# Reading the interface between a minibinder and a UBC core domain protein

The target is a UBC core domain-containing protein from Rhodobacterales, possibly a single domain of it: MKTKPGKPRSAQVQLNRMRHRWPDLRPRMLEEGRVIAWIGPLRGFQMKYEVAVIWEWQNPKAVPLVHVLDPPIEPRPGTDFIDLPHLNYDHQTPEDSALCLFDPDAREWDSTMLIADRIVPWASEWLHFYEIWHLDGVWRGSNAPGPISVGEILRQRQEVPDGTRA

The starting design is a 75-residue minibinder: MSPKEREKRAFIRKLKPLIDHLAAEGYPSIAEQLKELYRRGEAMTHEEVMAAFRRILDELLVLWEEDMRRSRFWQ

Predicted structure:
Amino acid sequence: MKTKPGKPRSAQVQLNRMRHRWPDLRPRMLEEGRVIAWIGPLRGFQMKYEVAVIWEWQNPKAVPLVHVLDPPIEPRPGTDFIDLPHLNYDHQTPEDSALCLFDPDAREWDSTMLIADRIVPWASEWLHFYEIWHLDGVWRGSNAPGPISVGEILRQRQEVPDGTRA
Amino acid sequence: MSPKEREKRAFIRKLKPLIDHLAAEGYPSIAEQLKELYRRGEAMTHEEVMAAFRRILDELLVLWEEDMRRSRFWQ
Repeated sequence: MKTKPGKPRSAQVQLNRMRHRWPDLRPRMLEEGRVIAWIGPLRGFQMKYEVAVIWEWQNPKAVPLVHVLDPPIEPRPGTDFIDLPHLNYDHQTPEDSALCLFDPDAREWDSTMLIADRIVPWASEWLHFYEIWHLDGVWRGSNAPGPISVGEILRQRQEVPDGTRA
Repeated sequence: MSPKEREKRAFIRKLKPLIDHLAAEGYPSIAEQLKELYRRGEAMTHEEVMAAFRRILDELLVLWEEDMRRSRFWQ
């Protein structure tokens, strides 16, 4: 049997593939069954991180989100979370920001793809680049362009659109 | 000692855990290059240490990206 290109994958297909490929990322149902969360370890070059992969499976436009639970992600010394690159920055609790795993302008995720084959490997890549970035300040995401930091986006927007003068 | 010399020495100390992890995780050529930088770093300027480190990391990431393409995460 052939699957037609472009057919969205069901939650059960995603759960099966995650169990097969990432058995240590254990699934939980949250929000009265509206949210699937896979929780477990991923590695960078040096450390192992407990992460949560969160997906609102009933929303056809939902992008799976990845949060690092422990050890927490941190900005480099002398900077704040607003300057940490490649986050979906949370203005209320910046330390709880989800990882930004792909270029939002490139639309690299859609629901015909497997979370286990795309989102989880991208999160692992993020952790590898993050660790190296902590050492020398350079983000080397050459395989998957990611957004600049929220701080840099805001600085670019300082060129007032204005209409104001003020 | 100067602020740059202090910064260089602190950075060099961070290399040891990275060297140990990379040797254990299948990147011995990179680990050996970092060991040489660790050994020679005292005789180098801070700028020379950082430039050498960045070249070594660029090579590491080429190797790591090829591993990701060929093996256990992507294929």

The target's site combines a helical stretch bearing H128, F129, I132, L135 and D136 with loop residues including W22, F45, Q46 and R140. The binder meets it with helices 1 and 3 and its C-terminal loop. All structures here are computed, so every effect on binding is a prediction, not a measurement. Each trial mutates the best design so far, the incumbent, and is compared with it.

## 1. W74R

W74, in the binder's terminal loop, rests against target P121. Would you expect W74R to loosen the binder's hold?

Result: No, the predicted hold is about the same, and the incumbent stays. R74 finds no steady partner, which suggests that the tryptophan's contact contributes little.

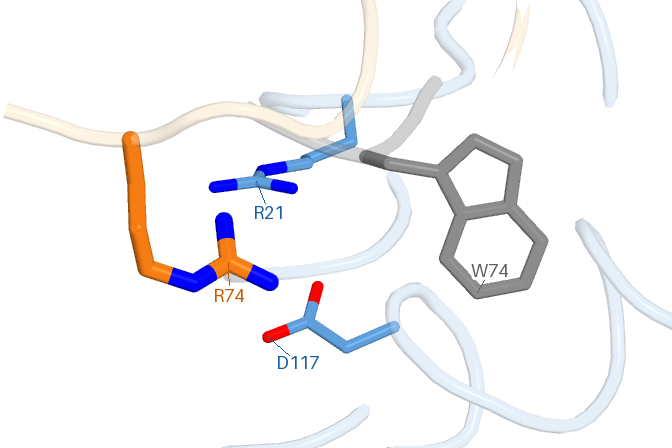
W74R near target R21 and D117, with the old binder overlaid on the new pose, the old side chain gray, the new one orange and target residues blue. Each close-up shows one of several predicted models, with close polar atoms joined by dashes; only those that persist from model to model count as bonds in the text.

## 2. E65Q and F73W

Binder E65 touches target N143, while F73 lies against W22 and hydrogen-bonds to R21 through its backbone. Say we introduce E65Q and F73W: gain, loss, or no real change?

Result: No real change is predicted, so neither is kept. Both positions lose steady contact, and binder L61 leaves target F45. These interactions appear dispensable here.

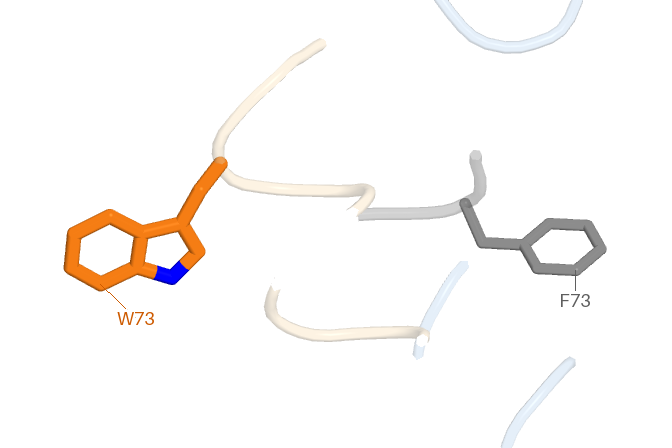
F73W with the old binder overlaid on the new pose, and no target residue near enough to draw.

## 3. E65D and F73R

Again the binder has E65 against target N143, and F73 against R21 and W22. Is a variant with E65D and F73R worth pursuing?

Result: Not for binding, which is computed to be similar, and the incumbent stands. Neither new residue engages the target steadily, and binder D58 loses its salt bridge to target R140 at no evident cost.

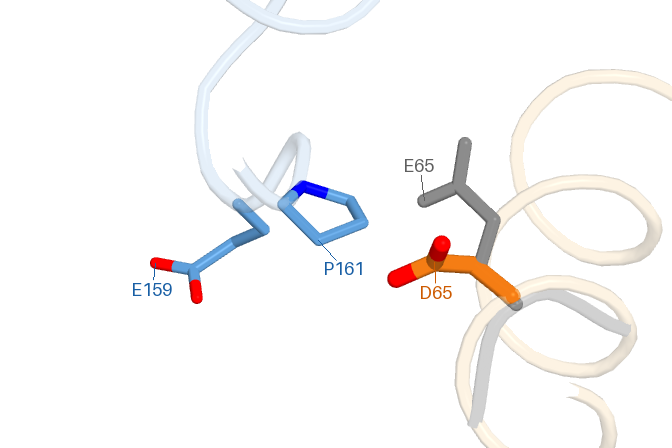
E65D near target E159 and P161, with the old binder overlaid.

## 4. H21F and L60F

Binder H21, on helix 1, touches target Q46, and L60, on helix 3, touches F45. Would the design bind better or worse after H21F and L60F?

Result: Worse, by prediction, and both are dropped. The variant cannot be placed reliably on the target, so no contacts explain the loss or single out either mutation.

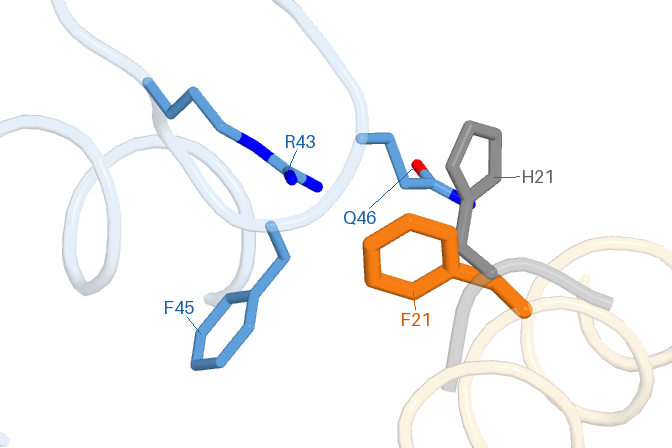
H21F beside target R43, F45 and Q46.

## 5. L57I and L60Y

On binder helix 3, L57 sits against target I132 and R140, and L60 against F45. Would you expect L57I and L60Y to loosen the hold?

Result: No, the predicted hold is far tighter, and this variant becomes the incumbent. I57 retains only I132. Y60 lies against F45 and H128 and hydrogen-bonds to the histidine. Binder R54 gains target V138, although K14 leaves L135, and L61 and W64 leave F45.

Tyrosine plausibly suits this spot by offering a ring to two aromatic neighbours and a hydroxyl to the polar one. This trial alone cannot divide the credit between the mutations.

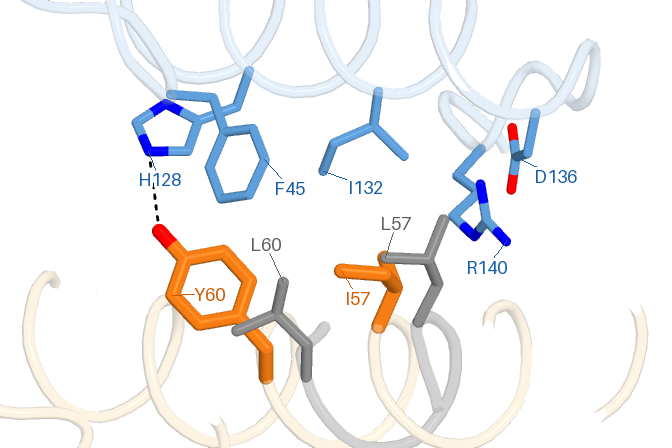
L57I and L60Y among target F45, H128, I132, D136 and R140.

## 6. D58E

Binder D58, on helix 3, forms a salt bridge with target R140. Say we lengthen it with D58E: gain, loss, or no real change?

Result: No real change in modelled binding, so D58 stays. E58 keeps the bridge and also lies against R140, while other contacts come and go. Either acid seems able to reach this flexible arginine.

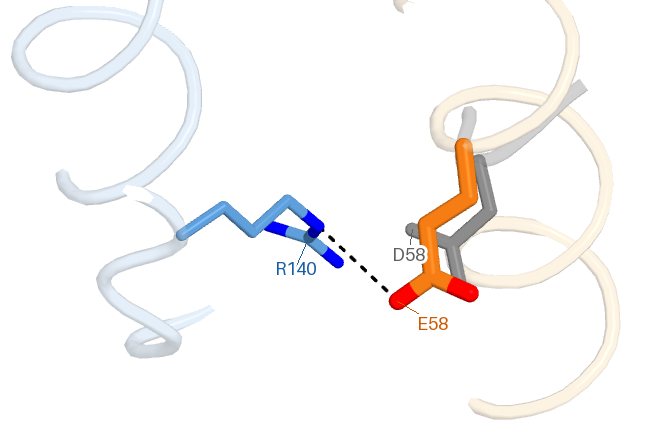
D58E beside target R140.

## 7. F11Y and M50R

Binder F11, on helix 1, leans on target L135, and M50, on helix 3, touches D136. Is the variant with F11Y and M50R worth pursuing?

Result: No, it is predicted to bind worse and is set aside. Y11 only grazes L135 and D136, while R50 hydrogen-bonds to the backbone of D136. Poorer nonpolar packing may outweigh that new bond, but either mutation could be responsible.

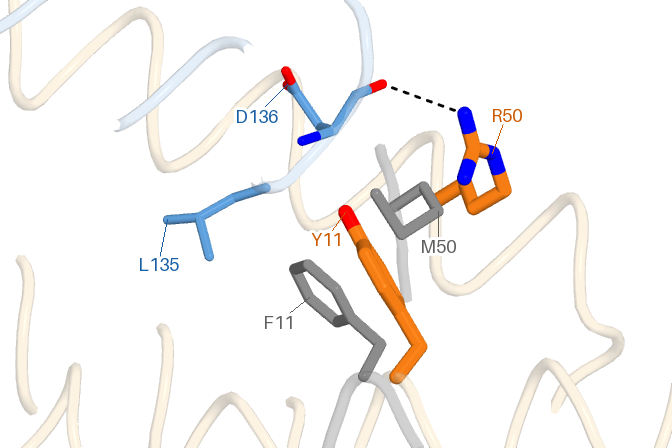
M50R and F11Y near target L135 and D136.

## 8. L18Y and D58H

Binder L18, on helix 1, nestles against target F45 and Q46, and D58 pairs with R140. Would binding be better or worse after L18Y and D58H?

Result: Worse, as modelled, so the incumbent remains. Y18 keeps both neighbours and adds L135, but H58 has no steady partner, and binder R54 loses target V138 and its bond to the D136 backbone. The missing salt bridge may matter, though trial 3 loses it without penalty. Tyrosine's bulk is another possible cause.

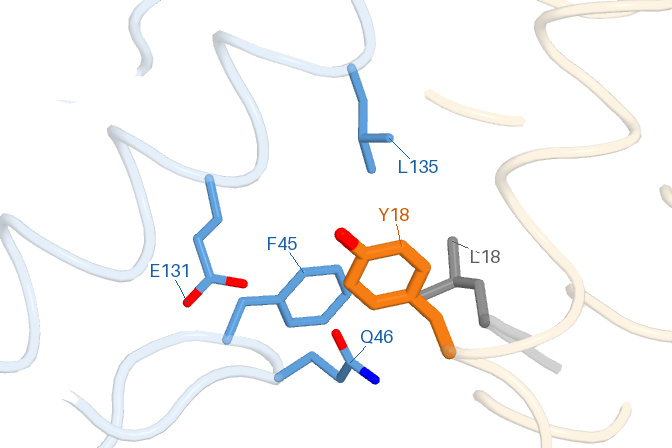
L18Y among target F45, Q46, E131 and L135.

## 9. F11L and L18I

Binder F11 contacts target L135, and L18 contacts F45 and Q46. Would you expect F11L and L18I to loosen the hold?

Result: No, the computed hold is essentially unchanged, and the pair is not kept. L11 still meets L135, which I18 and K14 now also reach, while binder W74 leaves target P121. Both mutations preserve nonpolar character, but a flat outcome can hide opposing effects.

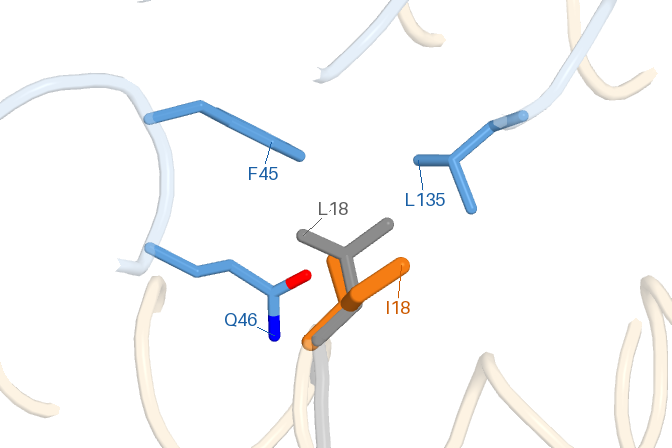
L18I beside target F45, Q46 and L135, with the old binder overlaid.

## 10. Y60A

Binder Y60 lies against target F45 and H128, hydrogen-bonding to the latter. Say we trim it with Y60A: gain, loss, or no real change?

Result: A large predicted loss, so Y60 stays. Alanine makes no steady contact, and binder R54 again loses V138 and its bond to D136. Contacts gained elsewhere do not compensate. This single mutation shows the tyrosine's importance, without separating ring from hydroxyl.

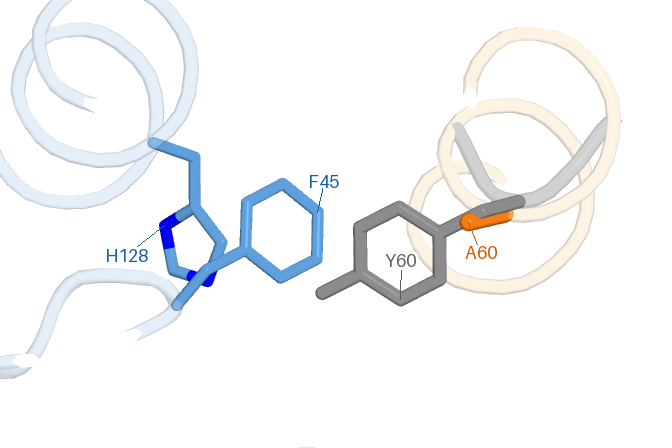
Y60A beside target F45 and H128.

## 11. F11L

The incumbent still has F11 against target L135. Is F11L alone worth pursuing?

Result: Yes, it is predicted to bind better and becomes the incumbent. L11 keeps L135, and the pose shifts. Binder E7 gains a salt bridge to target R76, K14 reaches L135, and H21 hydrogen-bonds to R43. Meanwhile W64 loses a hydrogen bond to H128, and W74 leaves P121.

The smaller side chain may let helix 1 settle more favorably. Comparison with trial 9 suggests that L18I cancels this benefit.

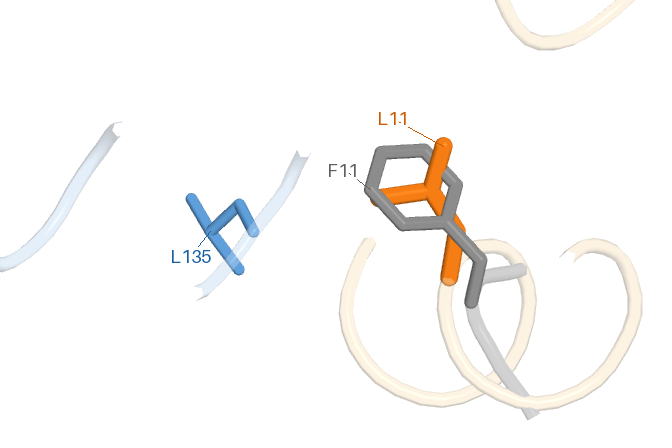
F11L beside target L135, with the old binder overlaid.

## 12. D20E and R72G

Binder D20, on helix 1, has no steady target contact. R72, in the terminal loop, forms a salt bridge with target E125 but sits near the like charge of R21. Would binding be better or worse after D20E and R72G?

Result: Better, by prediction, and both join the incumbent. E20 still has no partner, and G72 merely brushes R21. Binder F73 now meets W22 and P121 and bonds to R21 through its backbone, while W64 leaves E125. Glycine may relieve repulsion and free the loop, though a contribution from D20E cannot be excluded.

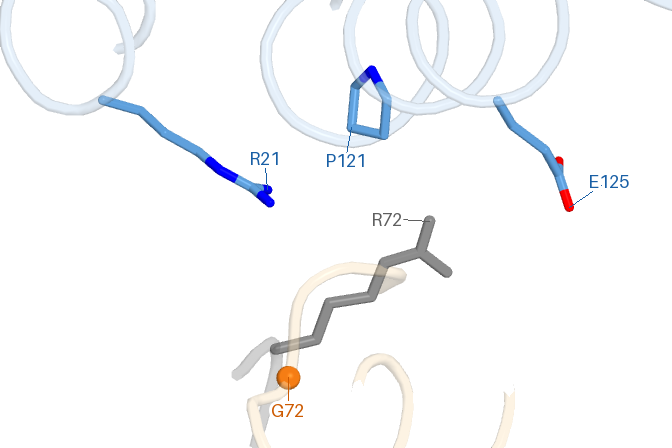
R72G near target R21, P121 and E125.

## 13. F53V and Y60T

On binder helix 3, F53 covers target L135 and D136, and Y60 engages F45 and H128. Would you expect F53V and Y60T to loosen the hold?

Result: Yes, the predicted hold is far looser, and neither is kept. V53 scarcely reaches D136, T60 retains only F45, and binder H21 loses its bond to R43. Both short, branched side chains probably leave gaps where the rings were.

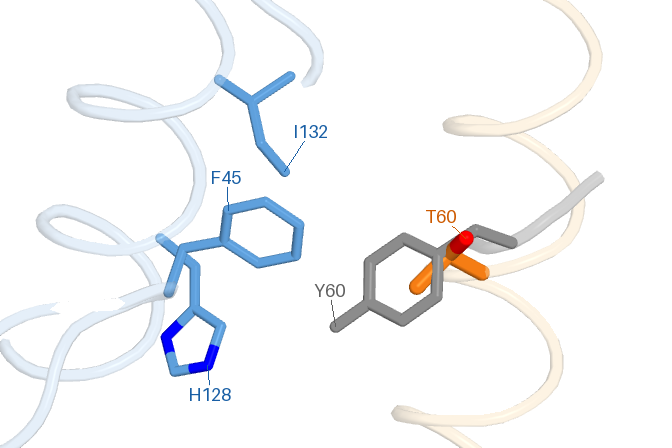
Y60T beside target F45, H128 and I132.

## 14. E7Q and Y60D

Binder E7, on helix 1, pairs with target R76, and Y60 spans F45 and H128. Say we introduce E7Q and Y60D: gain, loss, or no real change?

Result: A large computed loss, leaving the incumbent in place. No trustworthy pose emerges, so the contacts offer no explanation. On chemical grounds, glutamine gives up the salt bridge, and aspartate would put a charge beside nonpolar F45.

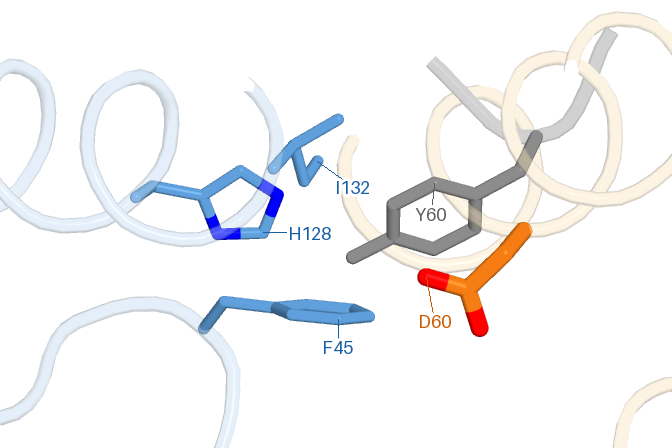
Y60D beside target F45, H128 and I132.

## 15. L18S and F53Y

Binder L18 touches target F45 and Q46, and F53 touches L135 and D136. Would binding be better or worse after L18S and F53Y?

Result: Far worse, as predicted, and both are dropped. S18 hydrogen-bonds to Q46 but leaves F45, Y53 keeps both neighbours, and binder H21 loses its bond to R43. Uncovering F45 is a likely cost, though the added hydroxyl at position 53 may also hurt.

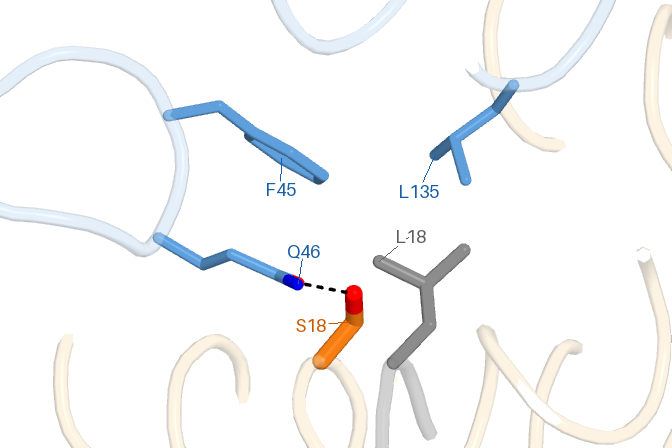
L18S beside target F45, Q46 and L135.

## What this target wants

The best design comes from trial 12, carries F11L, D20E, L57I, L60Y and R72G, and is predicted to bind far better than the start: MSPKEREKRALIRKLKPLIEHLAAEGYPSIAEQLKELYRRGEAMTHEEVMAAFRRIIDEYLVLWEEDMRRSGFWQ

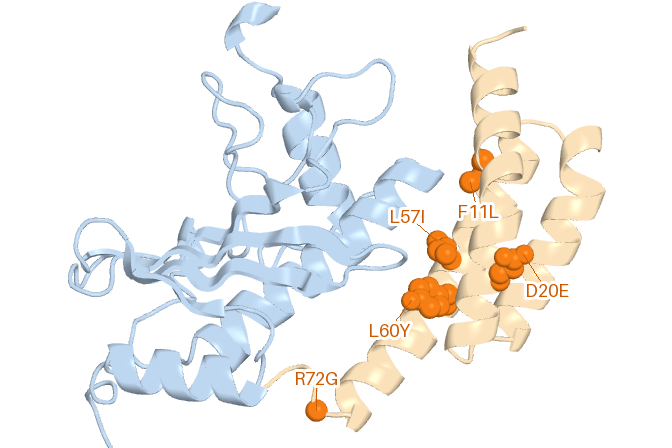
The final complex, with the target pale blue, the binder pale orange and side chains that differ from the start as orange spheres.

The predictions most clearly favor tyrosine at binder position 60, against target F45 and H128. Around it they favor nonpolar side chains: leucine over phenylalanine at 11, facing L135, and, on evidence from paired mutations, leucine at 18 against F45, phenylalanine at 53 against L135, and isoleucine at 57 against I132.

Polar contacts border this core, with binder E7 pairing with target R76, H21 and E25 with R43, and either acid at 58 with R140. The terminal loop tolerates substitutions at 73 and 74 in the starting design, and may benefit from a small, uncharged residue at 72 near target R21.

The predictions argue against small or acidic residues at 60. More tentatively, because these mutations come in pairs, they also disfavor serine or tyrosine at 18, valine or tyrosine at 53, and tyrosine at 11.